User: A phenylalanine sits at the very end of this bacterial acylphosphatase. How does the nanobody meet it?

Target: MSEKRMQVFFSGTVQGVGFRFTAERLARRFPITGFVRNTEDRRVEMTAEGEEASLVEFLTAIRESGMKDYIRDVEAHWSKADGTFHRFLIEF

Starting nanobody: QVQLQESGGGLVQAGGSLRLSCAASGQTSSILAMGWFRQAPGKEREFVALIESSTGYPYYADSVQGRFTISRDNAETTVYLQMNSLKPEDTAVYYCAAIVSDRSGGGYETMYWGQGTQVTVSS

Expert: That residue, target F92, rests against binder F37, F47, L50 and I99, numbering sequentially along each chain. CDR2 also meets the target helix bearing F21, E24, R25 and R28, while CDR3 reaches target G16 and R20. All structures and binding effects here come from a prediction model, not from laboratory measurement.

User: With that as the working design, what do A33R and S101Y do?

Expert: The mutant scores far below it. Binder A33 lies against target F21, and binder S101 hydrogen-bonds to the target G16 backbone. Arginine may be too bulky there, but the mutant cannot be placed reliably, so the cause stays uncertain.

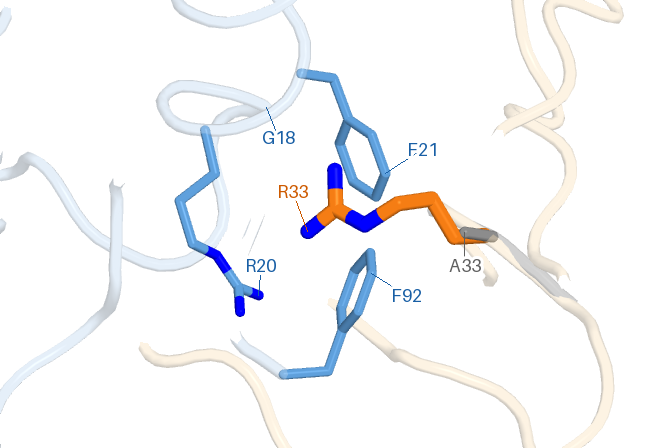
A33R laid onto the earlier pose, with the old side chain gray, the new one orange and target G18, R20, F21 and F92 blue. In every panel, a dashed line is a polar contact in that particular model; the text goes by what most predictions agree on, which may be fewer bonds.

User: What about Y57F with Y108T?

Expert: Predicted binding is essentially unchanged, and the working design stays. Without its hydroxyl, binder F57 still touches target R28 but loses the hydrogen bond to it and the contact with R25. Binder T108 only grazes target R42. Added packing on target G16 may compensate.

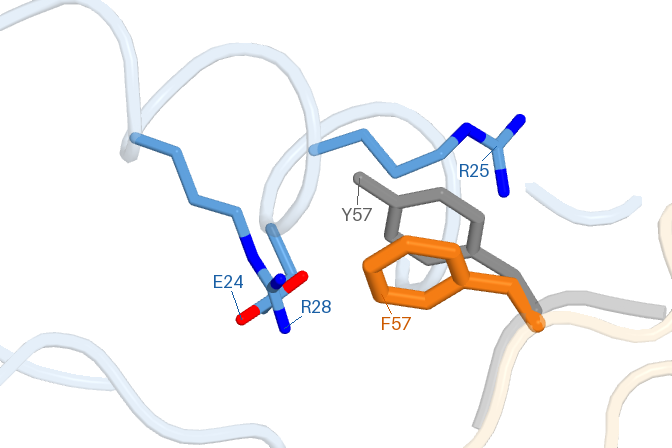
Y57F beside target E24, R25 and R28.

User: And P58Y with E109T?

Expert: This ranks worse. Binder E109 forms a salt bridge with target R20 and hydrogen bonds with G16 and N38. Threonine instead meets target E57 in a different pose, suggesting that the glutamate helps locate CDR3. Binder position 58 makes little contact either way.

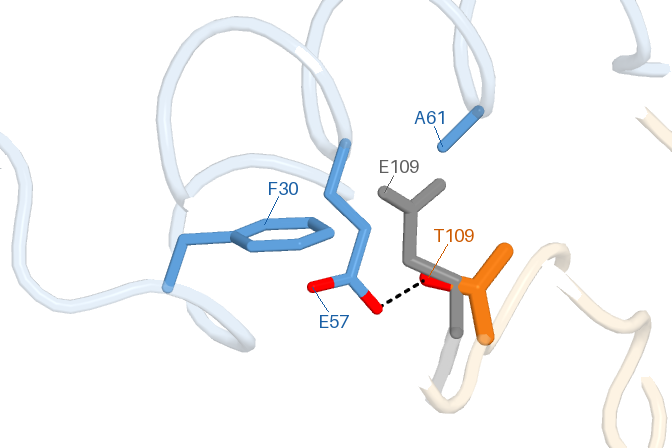
E109T near target F30, E57 and A61, with the old binder laid onto the new pose.

User: How do L50I and G105N fare?

Expert: Predicted binding is improved, and both edits enter the working design. Binder I50, branching closer to the backbone than leucine, touches target F21 as well as F92. Binder Y57 gains a hydrogen bond to target E24, and binder Y59 trades target F21 and R25 for R87 and L89. Binder N105 makes no lasting contact, so I50 seems the likelier contributor, though neither edit is isolated.

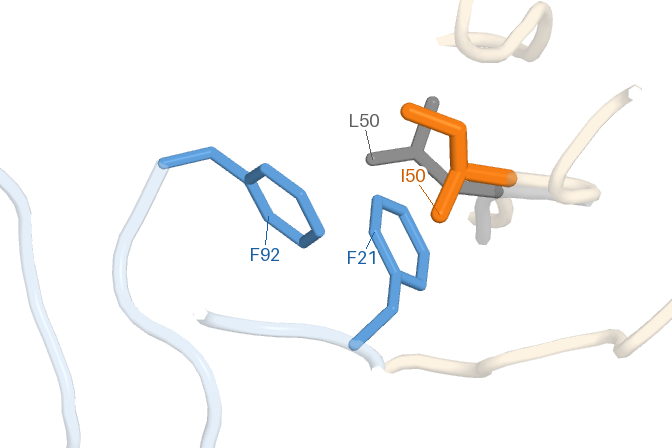
L50I beside target F21 and F92.

User: What happens with Y57D and I99W?

Expert: The calculation strongly disfavors them. Binder D57 forms a salt bridge with target R28, but puts negative charge beside target E24, formerly a hydrogen-bond partner. Repulsion is plausible, although the bulk of binder W99, still against target F92, could also matter.

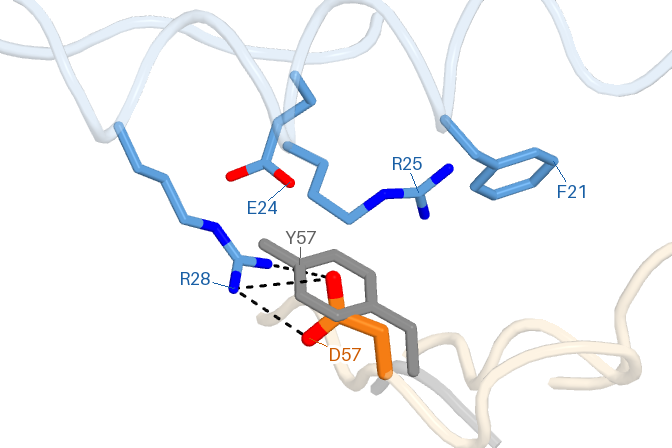
Y57D among target F21, E24, R25 and R28.

User: And Y57W with E109L?

Expert: That mutant ranks far worse, with no dependable pose. Tryptophan enlarges the ring facing target E24 and R28 and lacks the hydroxyl, while leucine cannot pair with the charge of target R20. Either change could be responsible.

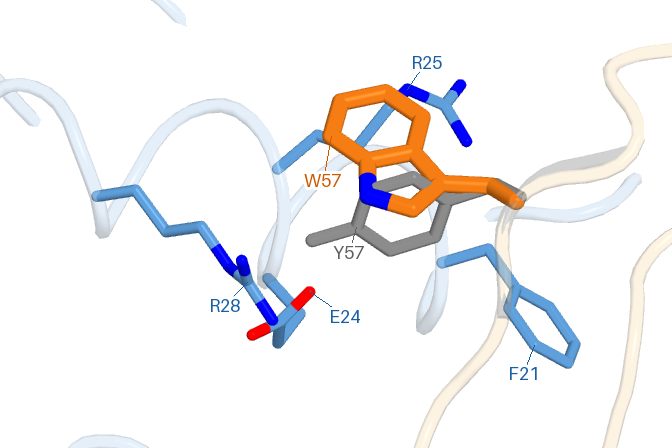
Y57W laid onto the earlier pose beside target E24, R25 and R28.

User: What do L32I and E52S do?

Expert: Predicted binding is greatly reduced. Serine gives up binder E52's salt bridge to target R25 and hydrogen-bonds to E24, while binder residue 32 moves from target G16 to F21. The pose shifts, and binder F37 and F47 leave target F92, so the cost may extend well beyond the edited positions.

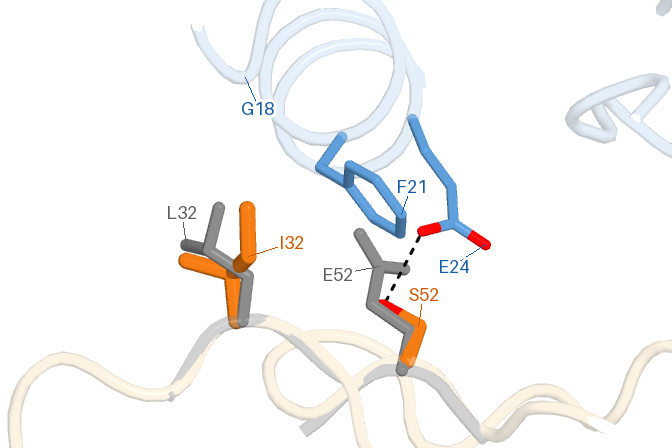
E52S and L32I near target G18, F21 and E24, with the old binder laid onto the new pose.

User: How about Y108T with E109T?

Expert: It scores far below the working design. Binder residue 108 loses target R42, and binder T109 again meets target E57 in another pose. Both mutants containing E109T relocate, whereas Y108T was tolerated earlier, which points toward the lost glutamate.

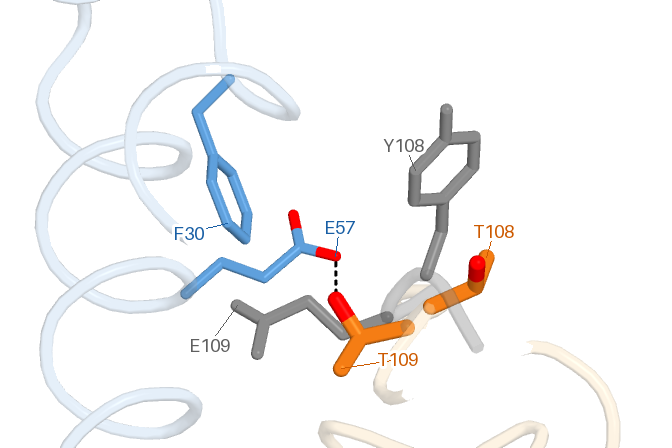
E109T and Y108T near target F30 and E57, with the old binder laid onto the new pose.

User: And E52S with Y59I?

Expert: The pair underperforms in silico. Binder S52 keeps target F21 but lacks the bridge to R25. Binder Y59 spans target E24, R87, L89, I90 and F92 and hydrogen-bonds to the I90 backbone. Isoleucine reaches target F21, E24 and I90, but has no hydroxyl for that bond.

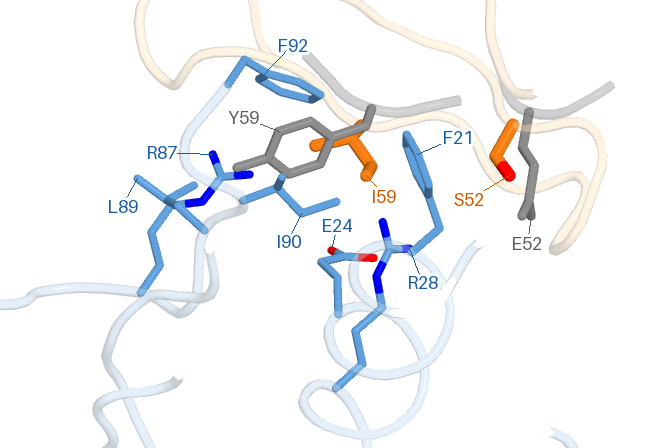
Y59I and E52S with target F21, E24, I90 and F92.

User: What about T55E with Y59S?

Expert: This ranks worse. Binder E55 finds no stable partner, despite target R25 nearby. Binder S59 hydrogen-bonds to target E24 while binder Y57 stops doing so, and serine seems too small to replace the ring's broad packing.

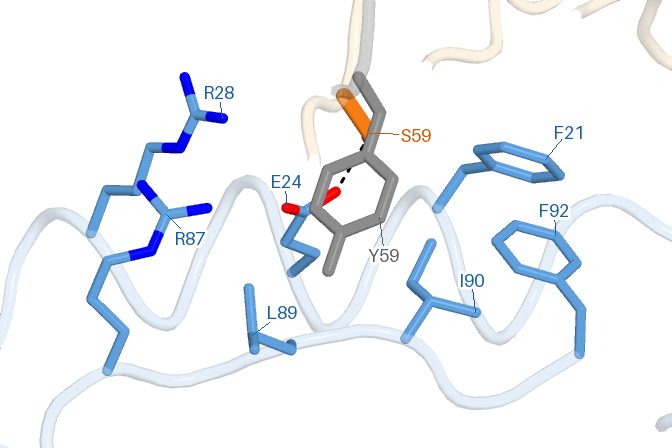
Y59S with target E24, R87, L89 and I90.

User: How do Y59W and G107S compare?

Expert: They score below the working design. Binder W59 packs against target F21, E24 and I90 and bonds to E24, but loses the I90 backbone bond. Binder I50 loses target F21, and binder S107 touches target Q15. An aromatic ring alone may not suffice at position 59.

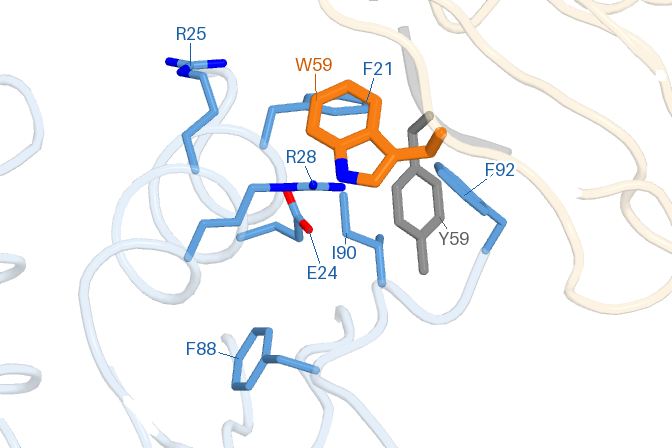
Y59W with target F21, E24, I90 and F92.

User: And I50N with Y57H?

Expert: The mutant is heavily disfavored by the calculation, and its placement is uncertain. Asparagine puts a polar amide where isoleucine met target F21 and F92, and histidine may be too short to link target E24 and R28.

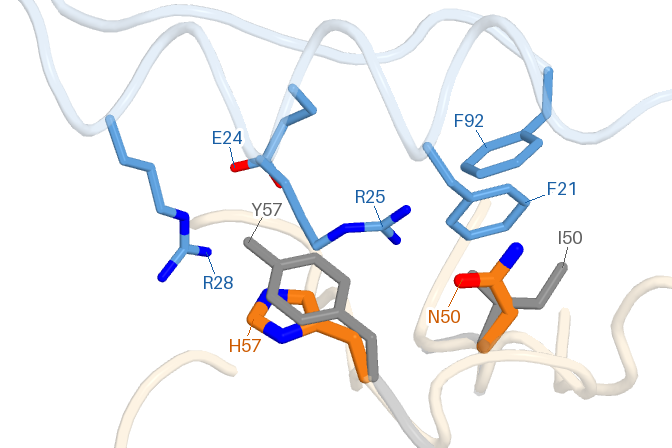
Y57H and I50N laid onto the earlier pose near target F21, E24, R28 and F92.

User: What comes of L32N with Y57F?

Expert: Predicted binding falls sharply. Binder N32 replaces packing on target G16 with a hydrogen bond to its backbone. Binder F57 only packs against target R28, and binder I50 and Y59 lose the contacts they gained earlier. Y57F was tolerated before the bond to target E24 appeared, so the hydroxyl may matter more now, or L32N may be costly.

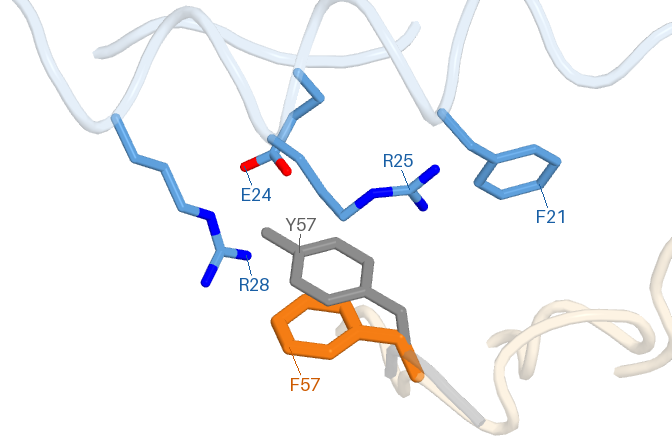
Y57F beside target F21, E24, R25 and R28.

User: What about N105D with G107Q?

Expert: This mutant outperforms the working design in silico and replaces it. Binder D105 has no consistent partner, and binder residue 107 goes from brushing target Q15 and G16 to brushing R42. These contacts do not explain the gain.

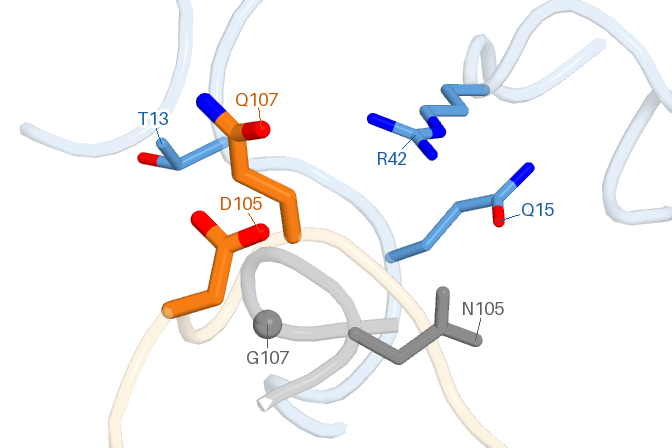
G107Q and N105D near target T13, Q15 and R42.

User: And Y59Q with I99D?

Expert: It ranks far worse. Binder Q59 retains only target E24. Binder D99 gains a salt bridge to target R20 but abandons F92. The new charge pair apparently cannot repay the packing lost across both positions.

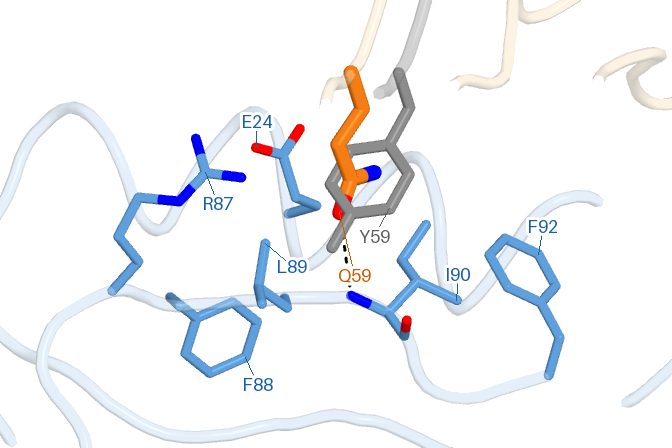
Y59Q with target E24, R87, L89, I90 and F92.

User: How do Y57F and Y108P fare?

Expert: Predicted binding is reduced. Binder P108 packs against target Q15 and R42, but binder F57 cannot hydrogen-bond to target E24 or R28, and binder Y59 loses its bond to target I90. The missing hydroxyl may be responsible, though proline also constrains the loop.

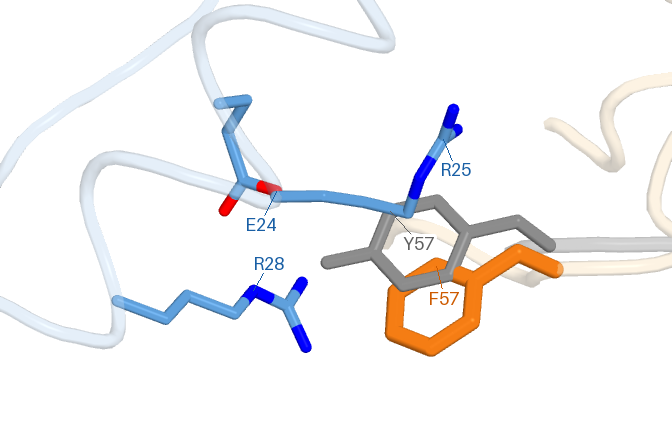
Y57F near target E24, R25 and R28.

User: Which design comes out best overall?

Expert: The one carrying L50I, G105D and G107Q, which ranks far better than the start and has a confidently predicted interface.

Its sequence: QVQLQESGGGLVQAGGSLRLSCAASGQTSSILAMGWFRQAPGKEREFVAIIESSTGYPYYADSVQGRFTISRDNAETTVYLQMNSLKPEDTAVYYCAAIVSDRSDGQYETMYWGQGTQVTVSS

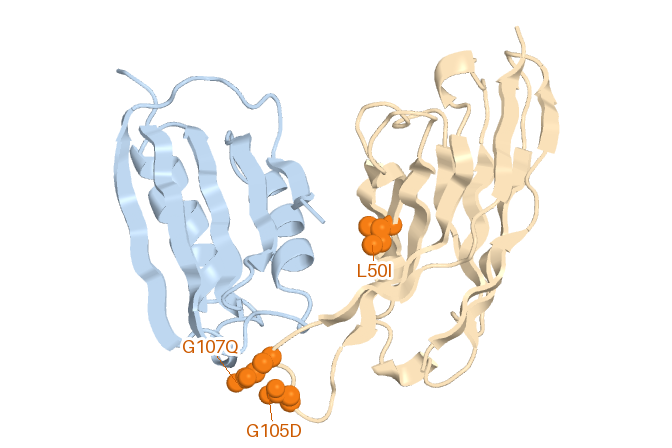
The whole final complex, target pale blue and binder pale orange, with side chains that differ from the start as orange spheres.

User: What does this target want from a binder?

Expert: The predictions favor a nonpolar cradle for target F21 and F92, built from binder A33, F37, F47, I50 and I99. They favor tyrosine at binder 57, linking target E24 and R28, and at binder 59, combining broad packing with a bond to the target I90 backbone. Acidic binder E52, D62 and E109 pair with target R25, R87 and R20 respectively, though D62 is never varied. Binder D105 and Q107 are favored together, for unclear reasons.

Because the edits come in pairs, single-position lessons remain inferences. The predictions argue against polar residues in the cradle, negative charge beside target E24, replacing binder Y59, and removing the charge of binder E52 or E109.